# Redesigning a Minibinder for an MTH1187 Family Protein

The target is an MTH1187 family thiamine-binding protein from Nitrososphaerota.

Target sequence: MITAEISLVHVGSRSGTSMSKEIAIAFDAISGIKDLRATLTPLGTQIQSNSMVDILNAINIAHEAVKSSGIKRIISIVHIDERLDKEQNLDQKVDSVINKLK

Starting binder: GVVVERDDNVIRARDGNVYYAVRLDDDGSFAIELEMDDDEGEASQAEVIERIRDAMEALRARRAQ

Structure prediction before any mutation:
């Protein structure tokens, strides 16, 4: 199981600092990928898949979708965690942190 | 031109309007920064993704030694 987070940190030369439209465009495009789970977050998209190729392809699809909306410059940060034991998905990662907040 | 820099846990490169940095963290996860300021071709974008994959494999193989 591979989990990842794709965060858009800069797009184009838009006035203002809001990227919510571009985050939505990227999420929508990633959500169309079969055999990949996508979850919207405040700063981007979390994804999980059994295939590293699909994770990396999701990066490409996200950048292309935002570029196709008219944005010329995109900077993203991607964090990728590959779990070899297959025991932990995105929900379980959050639960593990919540249990530490007691 | 293309500039590639290598440290023990990081591979980074700049090729014109494309920049990437791939870091392998101590817990085995990757952090990737990708900048694309290029209105040309999806082929250029796909090529960068393959280079990122190659960088990830190289870093993991080095750590495994």
């Amino acid at each position: 199981m591979i989990t990842a987070e794709i965060s858009l940190v800069h797009v184009g030369s838009r006035s203002g600092t809001s990227m919510s439209k571009e985050i939505a465009i990227a999420f929508d495009a990633i959500s169309g990928i079969k055999d990949l789970r996508a979850t919207l977050t405040p700063l981007g998209t979390q994804i999980q898949s059994n295939s590293m190729v699909d994770i990396l392809n999701a990066i490409n699809i996200a950048h292309e979708a935002v570029k196709s909306s008219g944005i010329k410059r995109i900077i993203s940060i991607v964090h990728i965690d590959e779990r070899l034991d297959k025991e932990q998905n995105l929900d379980q990662k959050v639960d593990s942190v919540i249990n530490k907040l007691k | 031109g293309v500039v590639v820099e290598r440290d023990d846990n990081v591979i980074r490169a700049r090729d014109g309007n494309v920049y990437y940095a791939v870091r392998l963290d101590d817990d085995g996860s990757f952090a990737i920064e990708l900048e694309m300021d290029d209105d040309e071709g999806e082929a250029s974008q796909a090529e960068v993704i393959e280079r990122i994959r190659d960088a990830m494999e190289a870093l993991r193989a080095r750590r495994a030694q």

All structures and binding effects here are model predictions, so experiments might show something different.

## The binder's fourth strand and its loop

Problem: A mutant has tryptophan in place of Phe30, valine in place of Ile32, aspartate in place of Met36 and glutamate in place of Gly41. The first three old residues form backbone hydrogen bonds with target Ile80, Val78 and Ile74, respectively, while Gly41 has no steady contact. Does it attach better than the starting design, our template?

Solution: No, it is predicted to attach far less well, and the template stays. The model cannot place it on the target with confidence. The mutations may disrupt the pairing between the two proteins' strands, but none can be blamed individually.

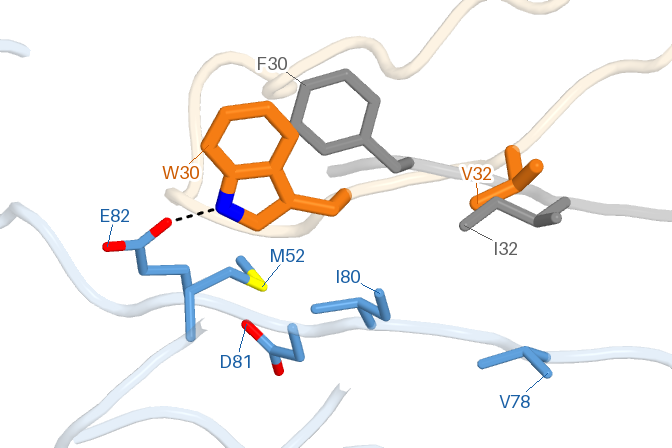
Tryptophan in place of Phe30 and valine in place of Ile32 near target Val78 and Ile80, with old side chains gray, new ones orange and target residues blue. In every panel, a dashed line is a polar contact in that particular model; the description keeps to bonds found in a majority of the models.

Problem: Binder Glu40 sits in a loop, with no lasting target contact. Could aspartate in its place cost some grip?

Solution: No, the predicted grip stays about the same, and the template is unchanged. Asp40 makes no steady contact either, so shortening this acid probably matters little.

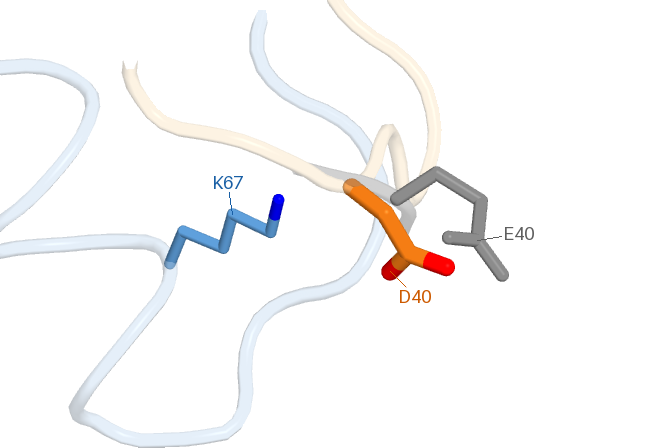
Aspartate in place of Glu40, with target Lys67.

## The helix and strand around target Leu56 and His79

Problem: Ile52, on the binder's helix, only grazes target Leu56. How does a mutant with leucine in its place fare?

Solution: About equally in the prediction, so Ile52 stays. Leu52 does pack against target Leu56, but binder Ile49 loses target Ile59, suggesting that hydrophobic contact is merely redistributed.

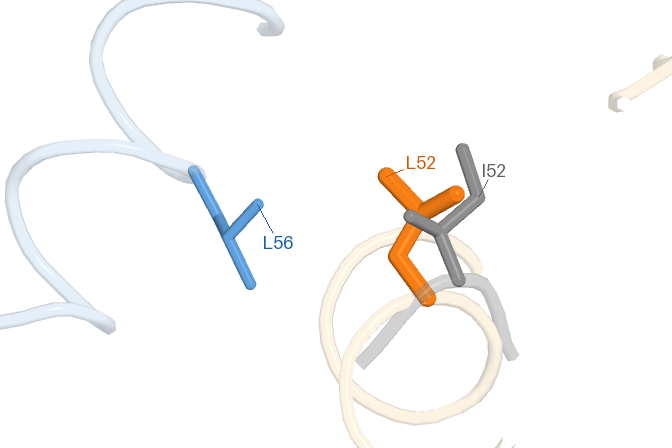
Leucine in place of Ile52, with target Leu56.

Problem: Ala31, on the binder's strand, just brushes target Val78 and His79. Is aspartate in its place enhancing, neutral or detrimental for affinity?

Solution: Enhancing, the model predicts, and this mutant becomes the template. Asp31 hydrogen-bonds to target His79, as does the backbone of binder Phe30. A carboxylate offers histidine a polar partner that alanine's methyl group cannot, which probably explains the gain.

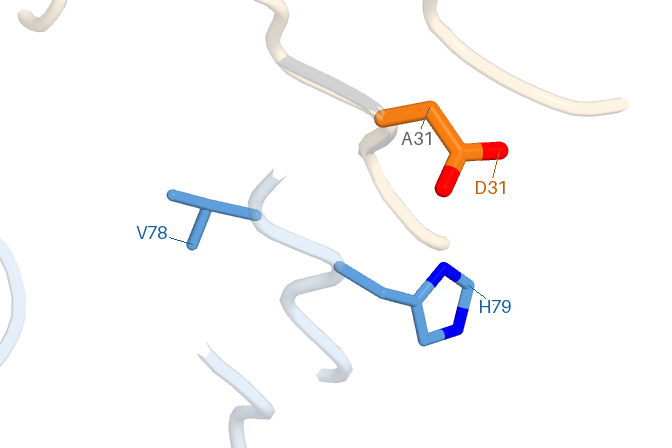
Aspartate in place of Ala31, with target Val78 and His79.

Problem: Binder Ile32 pairs its backbone with target Val78 and packs against Ile80. Is phenylalanine in its place an upgrade?

Solution: No, it is a predicted downgrade and is dropped. Phe32 keeps the backbone bond and touches target Leu56, Ile59, Val78 and Ile80, while binder Ile49 loses Ile59. Despite its wider reach, the ring may crowd a space better suited to isoleucine.

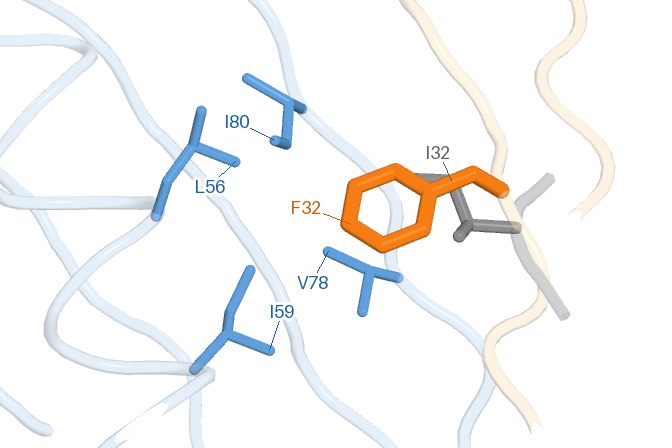
Phenylalanine in place of Ile32, with target Leu56, Ile59, Val78 and Ile80.

## The loop by target Lys72 and the helix by Asn60

Problem: A mutant has leucine in place of Glu33 and tyrosine in place of Asp38. Glu33 rests on target Ile77, while Asp38 forms a salt bridge with target Lys67 and a backbone bond with Lys72. Better, worse or tie?

Solution: Better, by prediction, and both mutations join the template. Leu33 packs against target Ile75. Tyr38 gives up the salt bridge but keeps the backbone bond and lies against target Lys67, Lys72 and Ile74. Aromatic rings pack well on lysine's hydrocarbon stem, and leucine suits an isoleucine neighbor, so either mutation could be responsible.

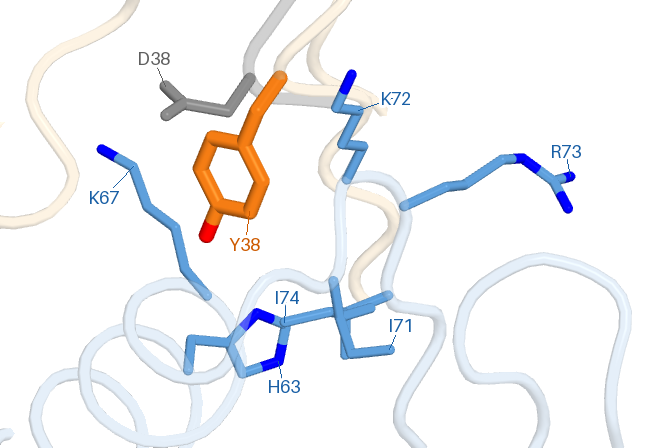
Tyrosine in place of Asp38, with target Lys67, Lys72 and Ile74.

Problem: Here the binder has aspartate in place of Glu35 and methionine in place of Ile49. Glu35 forms a salt bridge with target Arg73 and touches Ile75; Ile49 meets target Leu56, Ile59 and Asn60. Does it attach better?

Solution: No, predicted attachment is about as before, and neither mutation is kept. Asp35 preserves glutamate's contacts, while Met49 retains only target Ile59. Conserving charge and hydrophobic character may be enough here.

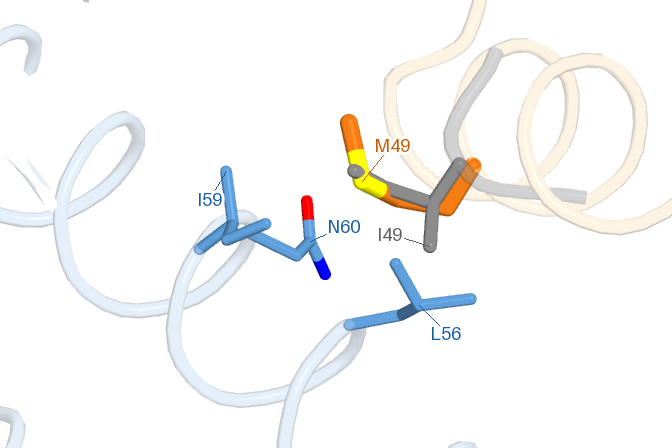
Methionine in place of Ile49, with target Leu56, Ile59 and Asn60.

Problem: This mutant has asparagine in place of Asp25, aspartate in place of both Glu35 and Tyr38, and methionine in place of Gln45. On the target, Asp25 grazes His79, Glu35 meets Arg73 and Ile75, Tyr38 covers Lys67, Lys72 and Ile74, and Gln45 hydrogen-bonds to Asn60 and Glu64. Could the grip loosen?

Solution: No, the computed grip is much the same, and the template stands. Asn25 and Asp35 behave like their predecessors, Asp38 keeps only its backbone bond, and Met45 packs against target Asn60, His63 and Glu64. Losses and gains may be cancelling.

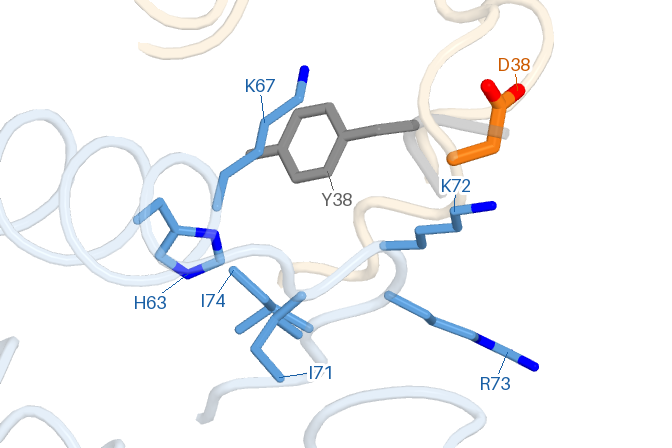
Aspartate in place of Tyr38, with target Lys67, Lys72 and Ile74.

Problem: How does the binder fare with only methionine in place of Gln45, the helix residue that hydrogen-bonds to target Asn60 and Glu64?

Solution: It is predicted to fare about equally, so Gln45 stays. Met45 packs against target Asn60 and His63, apparently a fair exchange for the hydrogen bonds.

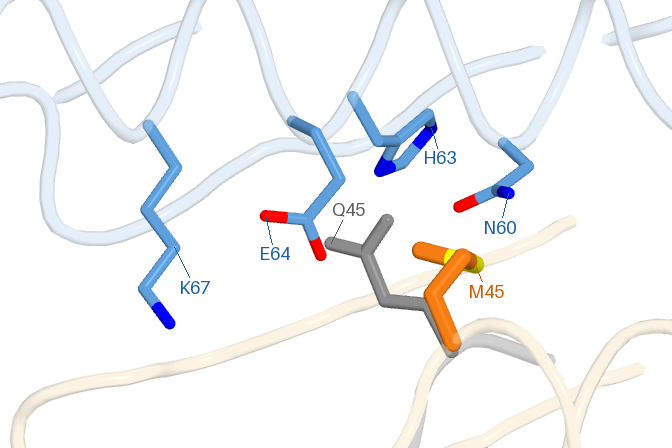
Methionine in place of Gln45, with target Asn60, His63 and Glu64.

## The hydrophobic residues between strand and helix

Problem: A mutant has serine in place of Phe30, methionine in place of Ile32, and leucine in place of both Ile49 and Met56. Phe30 and Ile32 pair with the target's strand, Ile32 also touching Ile80. Ile49 meets target Leu56, Ile59 and Asn60, and Met56 meets target Met52 and Leu56. Is the effect enhancing, neutral or detrimental?

Solution: Strongly detrimental to predicted affinity, so the mutant is discarded. The backbone bonds and position 49's contacts survive, but Met32 shifts from target Ile80 to Val78, and the binder's new Leu56 touches only target Met52. These modest shifts hardly explain the drop. Losing the Phe30 ring might weaken the binder's own core, though that mutation is not tested alone.

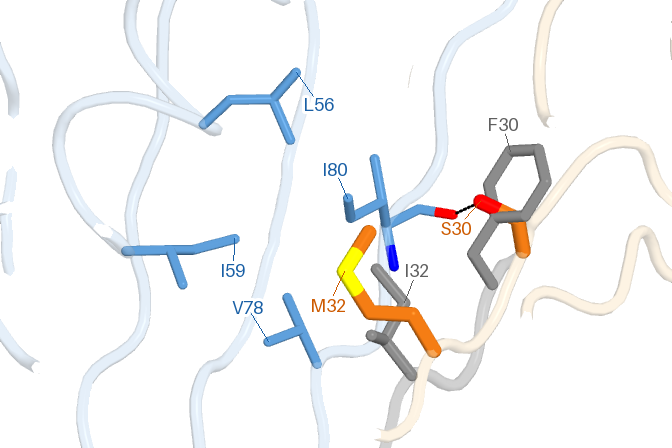
Methionine in place of Ile32 and serine in place of Phe30, with target Leu56, Ile59, Val78 and Ile80.

Problem: Binder Ile49 lies against target Leu56, Ile59 and Asn60. Is methionine in its place, by itself, an upgrade?

Solution: No, the model calls it a sidegrade, and Ile49 remains. Met49 still reaches target Leu56 and Ile59, so this patch seems to accept either hydrophobic shape.

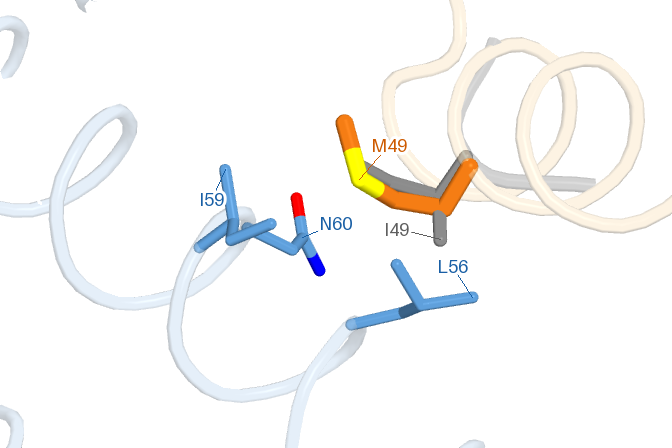
Methionine in place of Ile49, with target Leu56, Ile59 and Asn60.

Problem: The binder gets alanine in place of Leu34 and isoleucine in place of Met36. Their backbones pair with target Ser76 and Ile74, respectively, and Leu34 also touches His63. Better, worse or tie?

Solution: Worse, according to the model, and the template stays. Both backbone bonds persist, but Ala34 misses target His63, binder Tyr38 loses Ile74, and binder Asp39 loses its salt bridge to Lys72. Alanine may leave a cavity, or branched isoleucine may fit poorly.

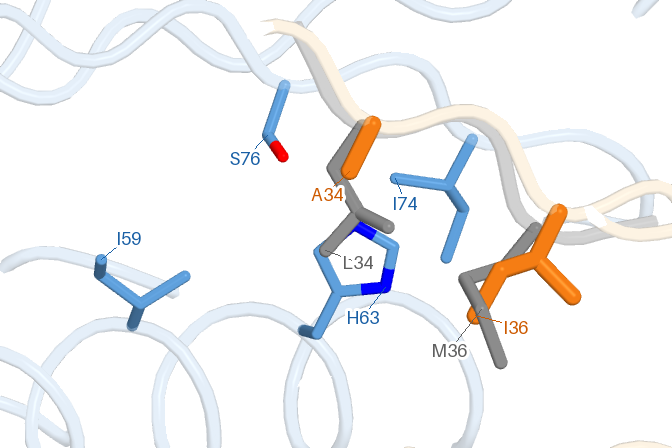
Alanine in place of Leu34 and isoleucine in place of Met36, with target His63, Ile74 and Ser76.

## Around target Arg73, Lys72 and His63

Problem: Binder Glu35 forms a salt bridge with target Arg73 and touches Ile75. With lysine in its place, does the binder attach better?

Solution: No, it is expected to attach about as before, and Glu35 stays. Lys35 loses the salt bridge but still touches target Ile75. Since even charge reversal is tolerated, the bridge probably contributes little.

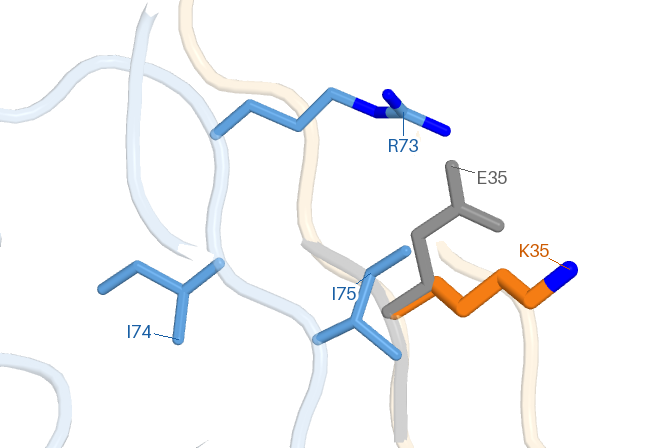
Lysine in place of Glu35, with target Arg73 and Ile75.

Problem: A mutant has serine in place of Asp25, arginine in place of both Asp31 and Tyr38, and threonine in place of Arg60. On the target, Asp25 grazes His79, Asp31 hydrogen-bonds to it, Tyr38 covers Lys67, Lys72 and Ile74, and Arg60 forms a salt bridge with Glu82. Could this cost some grip?

Solution: Yes, the predicted grip loosens, and the template is retained. Ser25 and Thr60 have no steady contacts, Arg31 only brushes target Val78 and His79, and Arg38 keeps just Lys72. Losing the helpful Asp31 probably contributes, as might placing a positive charge beside the target's lysines.

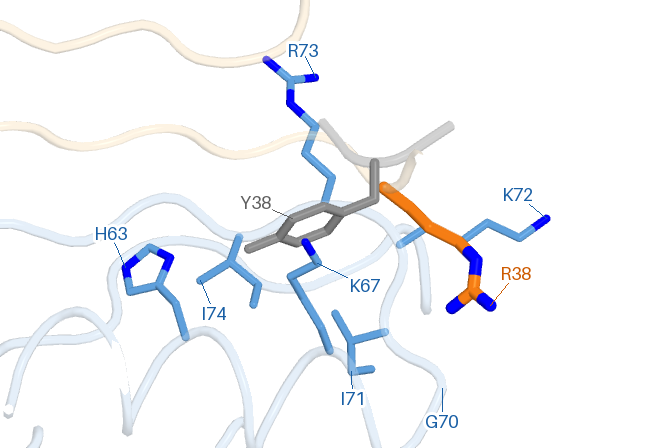
Arginine in place of Tyr38, with target Lys67, Lys72 and Ile74.

Problem: This mutant has valine in place of Glu35, tryptophan in place of both Tyr38 and Gln45, and phenylalanine in place of Ile49. On the target, Glu35 meets Arg73 and Ile75; Tyr38 covers Lys67, Lys72 and Ile74; Gln45 bonds to Asn60 and Glu64; and Ile49 touches Leu56, Ile59 and Asn60. How does it fare?

Solution: Worse in the prediction, so nothing carries forward. Trp38 hydrogen-bonds to the backbone of target Ile71 but loses Ile74, and Trp45 still bonds to Glu64. Val35 lacks the salt bridge, and Phe49 misses target Leu56. Together, the larger rings may keep the surfaces from fitting snugly.

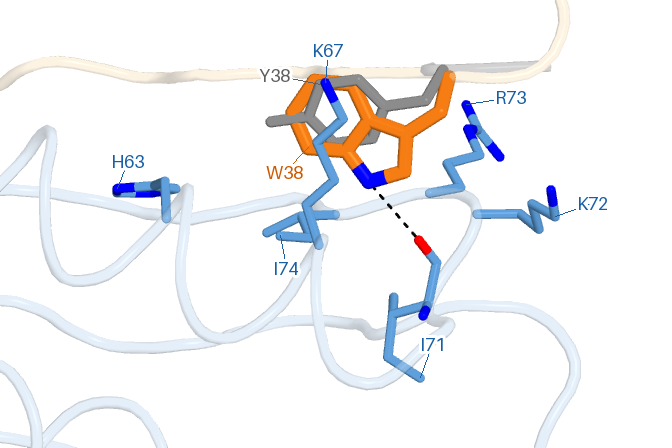
Tryptophan in place of Tyr38, with target Lys67, Ile71, Lys72 and Ile74.

Problem: Binder Asp37 rests against target Arg73. Is glutamate in its place enhancing, neutral or detrimental?

Solution: Neutral for computed affinity, so Asp37 stays. The longer Glu37 forms a salt bridge with target Arg73, while binder Asp39 loses its bridge to Lys72. One may offset the other.

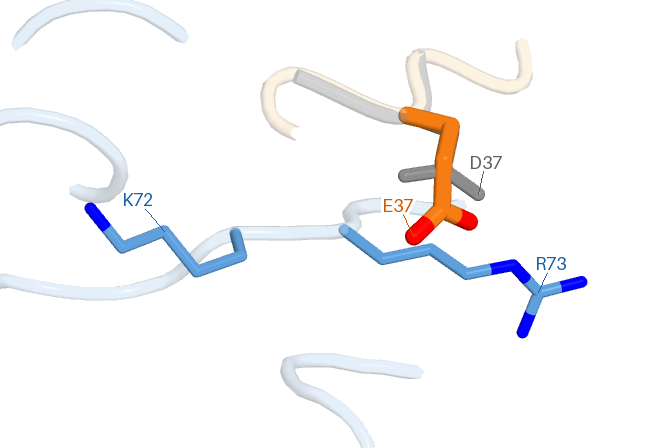
Glutamate in place of Asp37, with target Lys72 and Arg73.

Problem: A mutant has asparagine in place of Asp25, aspartate in place of Glu35, valine in place of Ala43 and methionine in place of Gln45. On the target, Asp25 grazes His79, Glu35 meets Arg73 and Ile75, and Gln45 bonds to Asn60 and Glu64; Ala43 has no steady partner. Is this an upgrade?

Solution: Yes, a predicted upgrade, and it becomes the template. Met45 packs against target Asn60 and His63, while the other mutated positions keep their previous roles. Binder Asp39 trades its salt bridge to target Lys72 for a backbone bond, and binder Leu34 loses His63. Unlike the earlier tie containing Asn25, Asp35 and Met45, this mutant keeps Tyr38 and adds Val43. Either could matter, and the contacts do not settle why it improves.

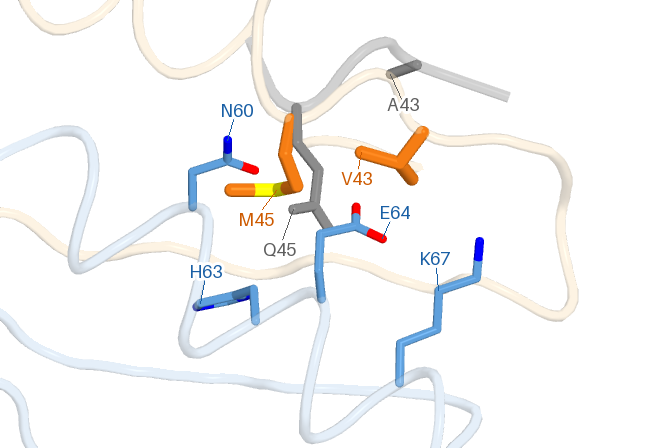
Methionine in place of Gln45 and valine in place of Ala43, with target Asn60, His63 and Glu64.

## What the target wants

That mutant is the best overall, predicted to bind far better than the starting design and with a confidently modelled interface. It carries Asn25, Asp31, Leu33, Asp35, Tyr38, Val43 and Met45.

Final binder: GVVVERDDNVIRARDGNVYYAVRLNDDGSFDILLDMDYDEGEVSMAEVIERIRDAMEALRARRAQ

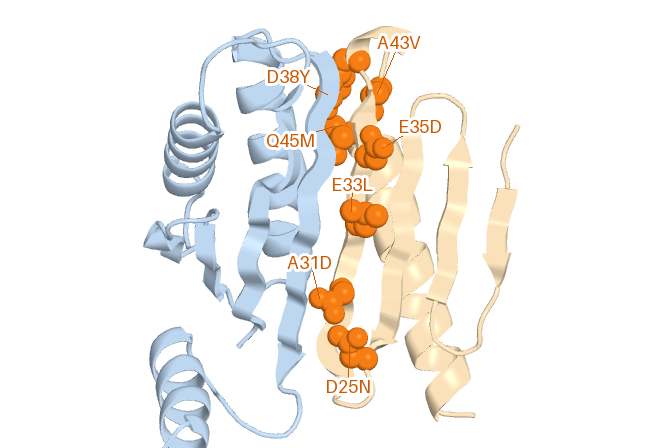
The final complex, with the target pale blue, the binder pale orange and side chains that differ from the start as orange spheres.

The predictions favor a binder strand that pairs with the target from Lys72 to Ile80, using the backbones of Phe30, Ile32, Leu34, Met36, Tyr38 and Asp39. Aspartate at binder position 31, facing target His79, is the only mutation that helps when tested alone. Leu33 and Tyr38 are favored as a pair, with the tyrosine covering target Lys67, Lys72 and Ile74.

On the binder's helix, the models favor keeping flexible or medium-sized hydrophobic residues at 49 and 56, facing target Ile59, Leu56 and Met52. Position 45 accepts glutamine or methionine beside target Asn60, and Arg60 supplies a salt bridge to target Glu82. Binder positions 35, 37, 40 and 52 tolerate the single mutations tried.

The predictions argue against phenylalanine at binder position 32. With less certainty, since these mutations come in groups, they also discourage replacing Phe30, Leu34 or Met36, putting arginine at 31 and 38, and adding several large rings at once.